Q: The target is a DUF2190 family protein from Mycobacteriales, possibly just one domain of it, and the design is an 87-residue minibinder.

Target: MGIYNNECIPLYDDGDNITFKASVAVSGKRFVDIANTGQDATSGTFVAALPTAGGKTVGVAAYDAPAGNLFNAIRGRGVVVPVVAGAAVTAGAEVQVDATGAVIPLASGVAVGRAYTAATASGAECFVSLY

Starting design: HSRRERLFERLLRNIPYLSEPERHAMEYEFDMFMRRMMRRQGQGQRQRRAMRDFRQFLEALYRELRQKGNREDARELRRFIREFFAQ

Backbone model:
Amino acid sequence: MGIYNNECIPLYDDGDNITFKASVAVSGKRFVDIANTGQDATSGTFVAALPTAGGKTVGVAAYDAPAGNLFNAIRGRGVVVPVVAGAAVTAGAEVQVDATGAVIPLASGVAVGRAYTAATASGAECFVSLY
Amino acid sequence: HSRRERLFERLLRNIPYLSEPERHAMEYEFDMFMRRMMRRQGQGQRQRRAMRDFRQFLEALYRELRQKGNREDARELRRFIREFFAQ
């Protein structure tokens, strides 16, 4: 039931979620960023987009949302959430995002968190403590 | 079933034109709200944040339903918000 929405259930949750409107379809357990438009002019809702590879983010999508639909992003330093990996990740590694909002081992990009568990391959999940 | 659960179930029955992704989002947000309200320790700030997060999502949804012209569902959602967050 809930697994069809890629629900992101925090393991440790102390953050304030923010409601976004998806500018493009987003998948739960993946990072998103603020869209260039920033705010929907009519509703005042913040608009989210997929991140730039290795770029900054505003949080982790809590579930799937089609373009134009609302969702909450989970954020907050020290919040621990499951996220999709875009490559193998070792426990303890710092991670950055790829263009799909999945995490990969930190290279030249912006670190978004630290993996608390391993992901064995692209498509697997790991728990990430959010920066 | 608690009072909050009964109110939410009634809401879902009374908003027939909500899309399936919108319904699933509401269900997640309610479940997360309930989980956050039931945490034992440190609950004062956490409960206030849970209420704000859930209300923020519902208020955004209300505005979207009005923009789409889904006035009946918007009216039912507004009634739910007032009743659910009443002390």

How does the design sit?

A: All structures and binding effects here are computed, not measured. Binder helix 2 lays P21, A25, Y28 and M32 against target P66, Y63, E7 and P10. Binder R36, R46 and R52 pair with the target's acidic D13, D14 and D16. Farther along helix 3, binder F57 and E64 rest on target L70.

Q: Claim: A25V/Q56R/Q67D is predicted to bind better than this first parent. Agree or disagree?

A: Disagree; it scores far worse, with no reliable pose. In the parent, binder A25, Q56 and Q67 touch target Y63, T19 and T42, respectively. Any of the substitutions could be responsible.

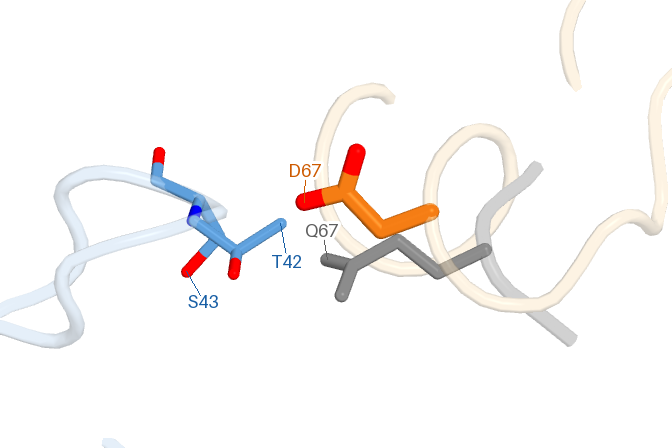
Q67D near target T42 and S43, with the old side chain gray, the new one orange and target residues blue. Only one of the repeated predictions is pictured each time, with dashes for its possible hydrogen bonds; the description keeps to bonds found in a majority of the models.

Q: If E22R were built, would it be expected to beat the parent?

A: Probably not; it falls far short and has no dependable pose. Binder E22, on helix 2, only grazes target N69, so its contacts don't explain why reversing its charge costs so much.

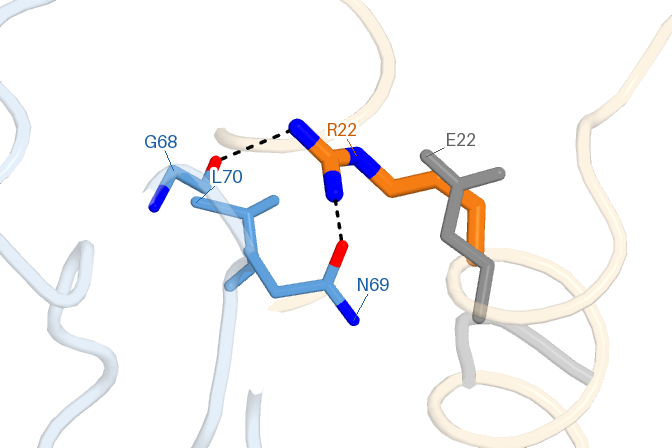
E22R near target G68, N69 and L70.

Q: What's the predicted effect of A25V/A60M/L61I on binding?

A: Strongly negative, with no trustworthy pose. Binder A60 and L61, on helix 3, only brush target L70. Both variants containing A25V lose their pose, so a branched side chain may crowd target Y63, though neither isolates it.

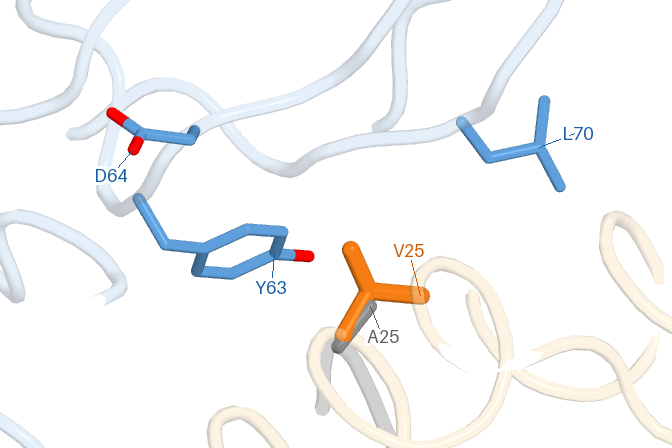
A25V near target Y63, D64 and L70, with the variant laid onto the parent's pose.

Q: Claim: A25G/D31R/E64M is a better binder in the model. Agree?

A: Agree, and it becomes the parent. Binder G25 eases off target Y63, while R31 forms a salt bridge with target E7 that D31 could not. Binder M64 gives up the glutamate's bridge to target K21 but avoids its likely repulsion from D40, and packs on S43 and L70. Each change is plausible, but their shares are unknown.

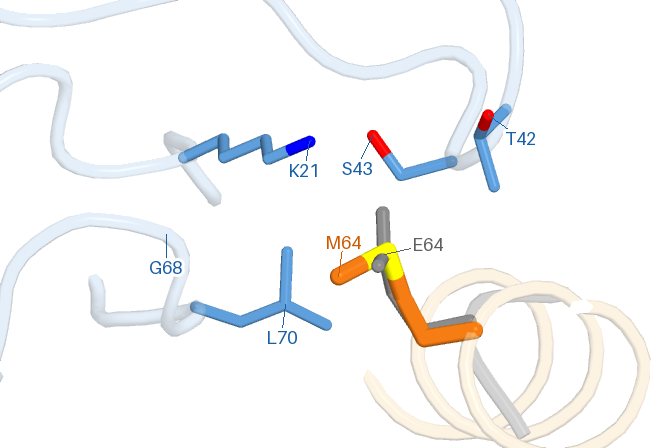
E64M among target K21, T42, S43 and L70.

Q: Would R46E/R49Q/Q67E be expected to outdo the new parent?

A: Probably not; it falls far short. On helix 3, binder positions 46 and 49 lose their salt bridges to target D14 and D16, although Q49 hydrogen-bonds to D16. Binder E67 also sits near target D40. Making the binder more negative probably suits these acidic surfaces poorly.

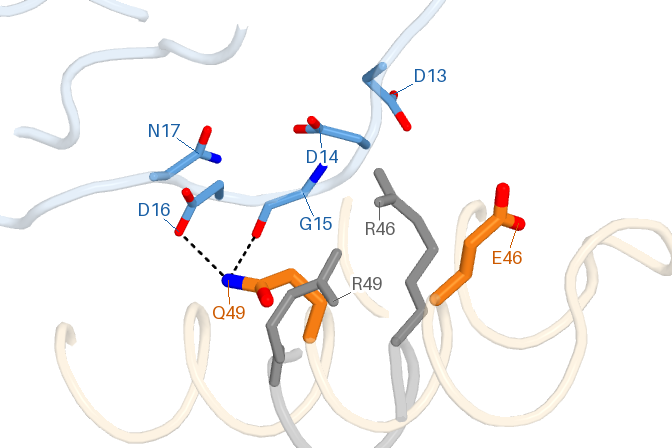
R49Q and R46E beside target D13, D14, G15 and D16.

Q: What does E22N/Y28R/R35M do to predicted binding?

A: It lowers it greatly. Binder N22 gains a hydrogen bond to target N69. But R28 shifts toward target Y4, losing the tyrosine's packing on I9 and A62 and its bond to the C8 backbone. Binder M35 touches target I9 but cannot keep the arginine's bond to the P10 backbone. Those losses may outweigh the gain.

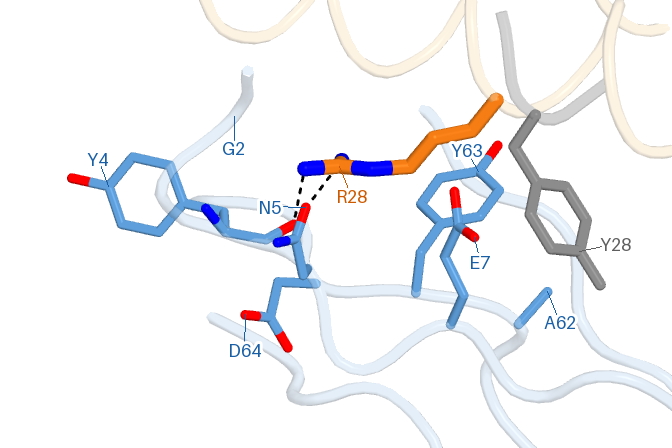
Y28R near target Y4, E7, A62 and Y63.

Q: Claim: R40H improves predicted binding. Agree?

A: Disagree; it comes out worse. Binder R40, on helix 2, has no steady target contact in this parent, and histidine merely skims target D13 and D14. Binder R36 and R46 lose hydrogen bonds, so the cost may be indirect, or reflect less positive charge near the acidic loop.

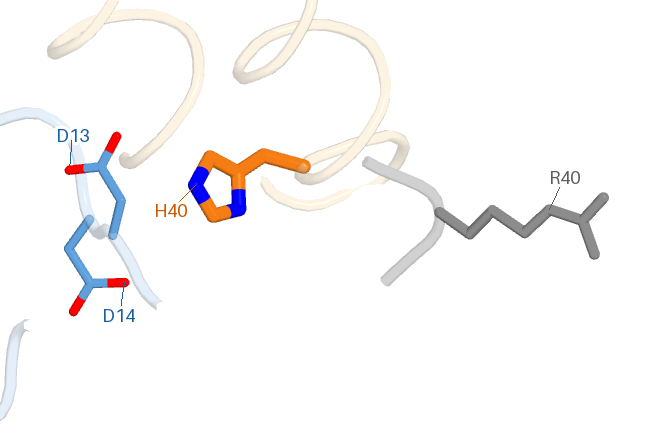
R40H near target D13 and D14, with the old binder laid onto the new pose.

Q: If R39H/Q43M were built, should it beat the parent?

A: Probably not; it is predicted to fall short. Binder R39 hydrogen-bonds to the target D13 backbone, which the shorter histidine doesn't do, and binder R46 loses its bridge to target D14. Binder loop position 43 makes no lasting contact either way, making R39H the likelier cause.

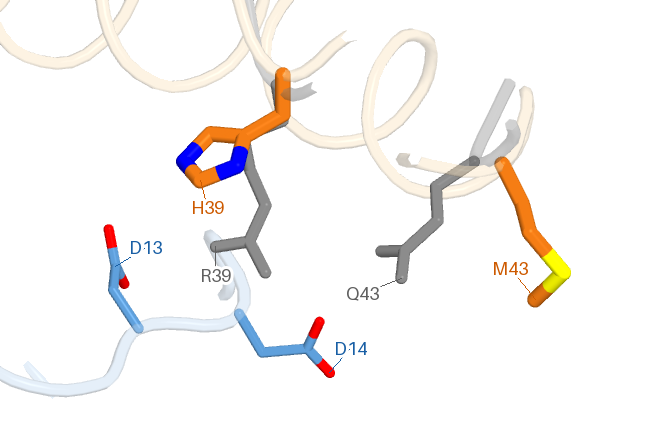
R39H and Q43M near target D13 and D14.

Q: What's the computed effect of E27L/E29T?

A: Strongly negative, leaving no credible pose. On helix 2, binder E29 hydrogen-bonds to target Y63 and N72, while E27 has no steady contact. Threonine is short, branched and less comfortable in helices, so it may fit poorly, but E27L could contribute too.

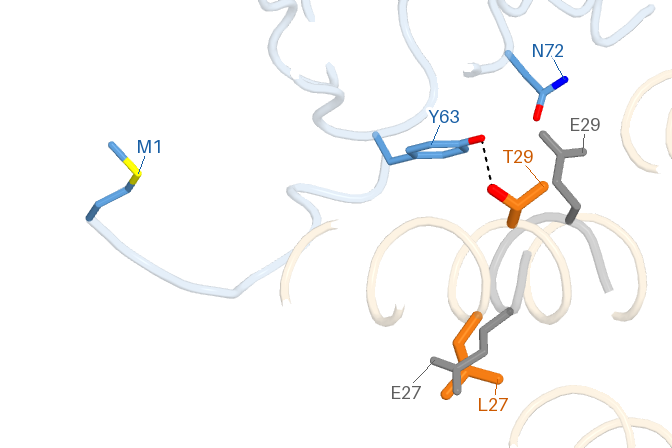
E29T and E27L near target M1, Y63 and N72.

Q: Claim: P21K/R63D is predicted to bind better. Agree?

A: Disagree; it is far worse. Binder K21 still packs on target P66, as the proline does. Binder D63, however, hardly reaches target S43, losing the arginine's packing and backbone hydrogen bond, and binder M64 leaves S43 too. That suggests weaker anchoring of helix 3, though replacing the rigid proline may also matter.

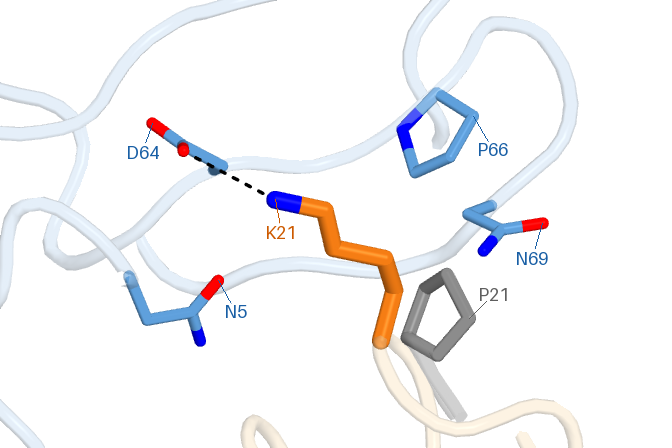
P21K near target N5, D64, P66 and N69.

Q: Would M64E/Q67R be expected to beat the parent?

A: Probably not; it falls short. Binder E64 regains its bridge to target K21, but loses the methionine's packing on S43 and again sits near D40. Binder R67 gives up the glutamine's contact with target T42 and approaches the positive K21. Either pairing of like charges could hurt.

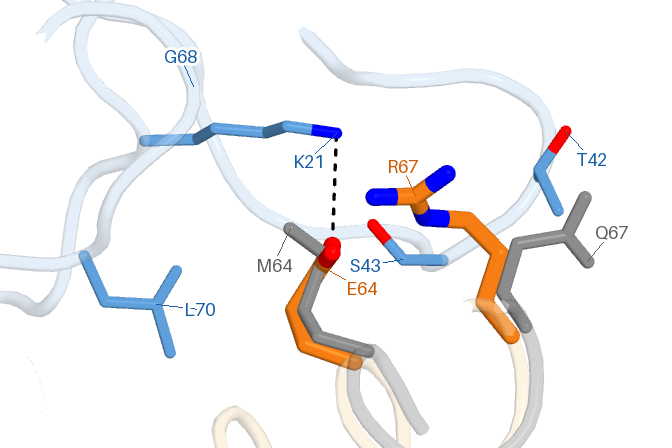
M64E and Q67R among target K21, T42, S43 and L70.

Q: How does R49Y/A60I affect modelled binding?

A: Very negatively. Binder I60 packs on target T19, T45 and L70, where alanine makes only light contact. Binder Y49, though, loses the salt bridge to target D16 and finds no replacement. The added packing may not repay that loss, or the isoleucine may itself be too bulky.

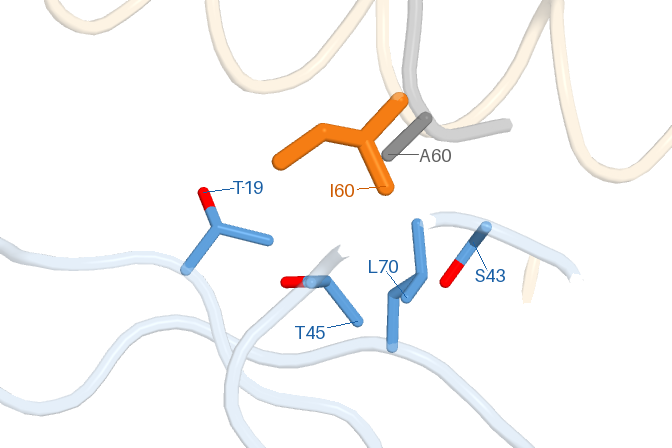
A60I among target T19, S43, T45 and L70.

Q: Claim: H24E/R46G is the better binder by prediction. Agree?

A: Disagree; it is worse. Binder H24 hydrogen-bonds to target N5 and E7, whereas E24 keeps neither bond, perhaps repelled by E7. Binder G46 has no side chain to hold target D13 and D14. Two separate parts of the interface lose support together.

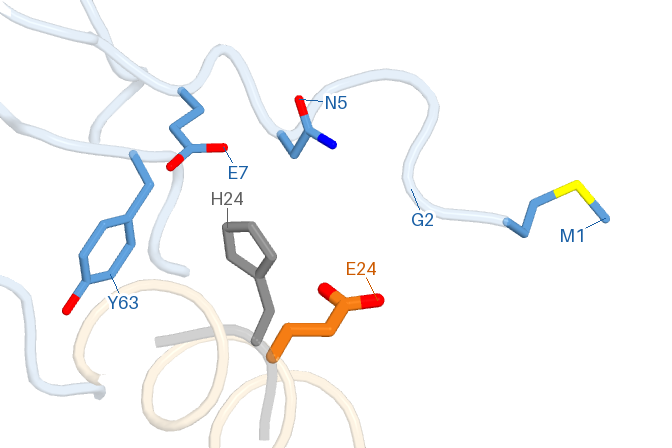
H24E near target G2, N5, E7 and Y63.

Q: If R39I were built, would it be expected to come out ahead?

A: Probably not; it falls short. Isoleucine cannot supply binder R39's hydrogen bond to the target D13 backbone, and makes no steady contact. Together with the histidine variant, this suggests that the position needs a long, positive hydrogen-bond donor.

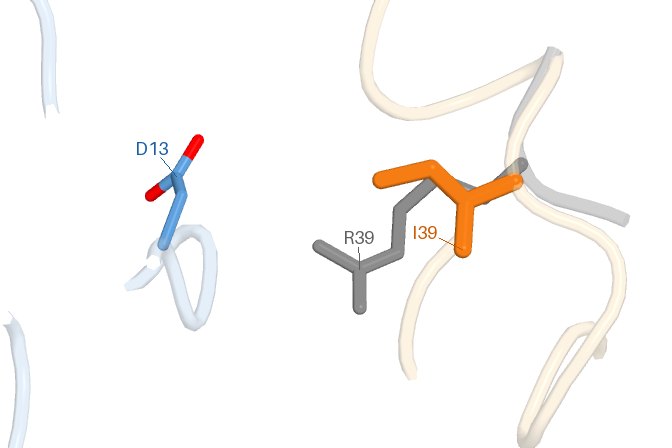
R39I near target D13.

Q: What's the predicted effect of E29N?

A: Positive, and this variant becomes the parent. Binder N29 keeps the hydrogen bond to target N72 but drops the one to Y63. Binder R35 and R39 now form salt bridges with target D13 in place of R36. Shedding a negative charge may help against this acidic target, and unlike the threonine tried earlier, asparagine offers an amide to pair with N72.

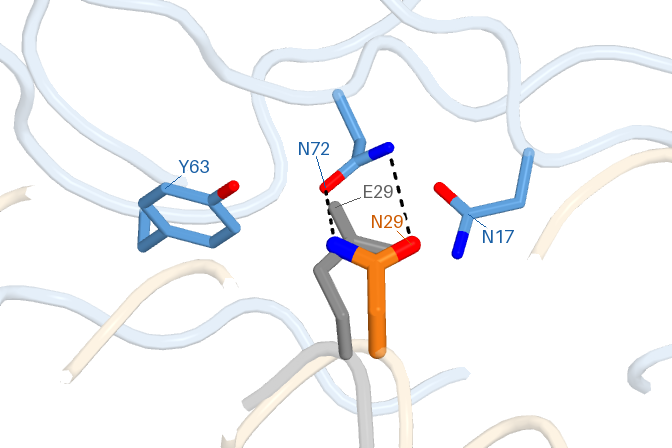
E29N near target N17, Y63 and N72.

Q: Claim: S19K/H24N/R49L beats the new parent in the model. Agree?

A: Disagree; it is far worse. Binder loop position 19 loses only a faint touch on target N69. Binder N24 bonds to the target I3 backbone, abandoning the histidine's hold on E7 and Y63, and Y28 loses its bond to target C8. Binder L49 cannot bridge to target D16. The changes at 24 and 49 look the costlier ones.

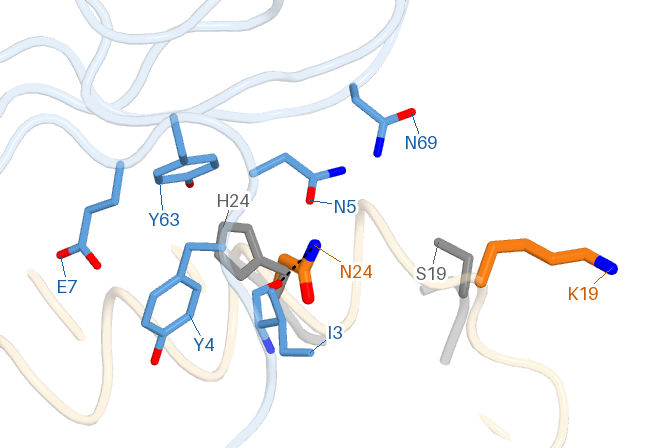
H24N and S19K near target I3, E7, Y63 and N69.

Q: Would H24Y/R63K be expected to beat the parent?

A: Probably not; they'd be about even, so the parent stays. Binder Y24 preserves the hydrogen bond to target E7 and the packing on N5 and Y63, suggesting that another polar ring can serve. Binder K63 still lies on target S43, though without the backbone bond.

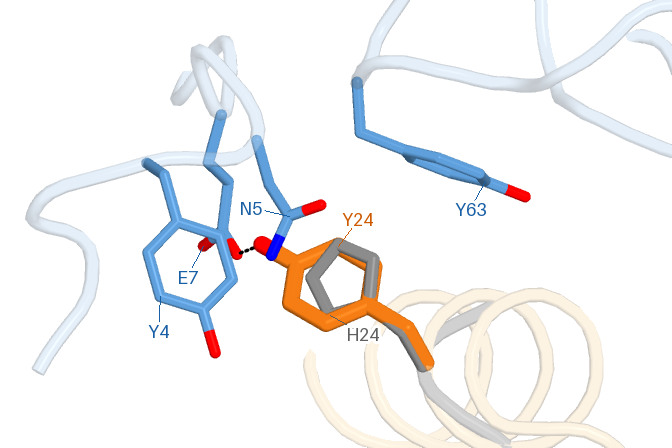
H24Y beside target Y4, N5, E7 and Y63.

Q: What's the effect of R46K/Q67G on predicted binding?

A: Positive, and both substitutions are kept. Binder K46 retains the salt bridge to target D14 and packs against it, but releases D13. Binder R36 now bridges to target D13 and hydrogen-bonds to N17. Binder G67 all but loses contact with target T42. The rearrangement at the acidic loop may explain the gain, but neither substitution is tested alone.

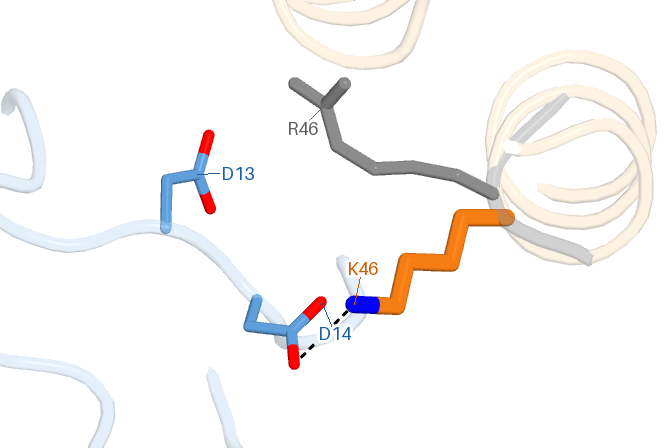
R46K beside target D13 and D14.

Q: Which design is best overall?

A: That last variant, which carries A25G/E29N/D31R/R46K/E64M/Q67G. It is predicted to bind far better than the start, with a confidently modelled interface.

Final design: HSRRERLFERLLRNIPYLSEPERHGMEYNFRMFMRRMMRRQGQGQKQRRAMRDFRQFLEALYRMLRGKGNREDARELRRFIREFFAQ

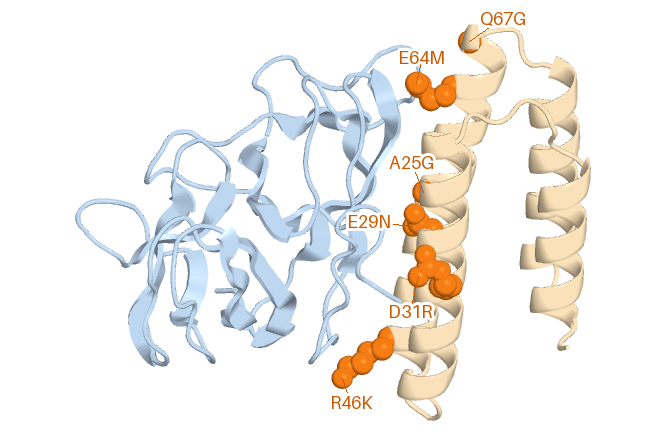
The final complex, with the target pale blue, the binder pale orange and side chains that differ from the start as orange spheres.

Q: What does this target want from a binder?

A: The predictions favor long, positive side chains around the target's acidic D13, D14 and D16: arginine at binder 35, 36, 39, 40 and 49, and lysine or arginine at 46. Every variant that removes the charge at 35, 39, 40, 46 or 49 fares worse, though only 39 and 40 are tested alone.

Along helix 2, they favor a polar ring at binder 24, tyrosine at 28 and arginine at 31, all meeting target E7. They also favor a small residue at binder 25 beside target Y63, and asparagine at 29 facing N72. Binder P21 and M32 supply packing on target P66 and P10.

Along helix 3, the best design covers target L70 with nonpolar F57, A60 and M64, and reaches S43 with R63, where lysine appears tolerable.

The predictions argue against arginine at binder 22 and, less certainly because the substitutions come in groups, against valine at 25, bulk at 60, charge at 67, and acidic residues facing target E7, D14 or D40.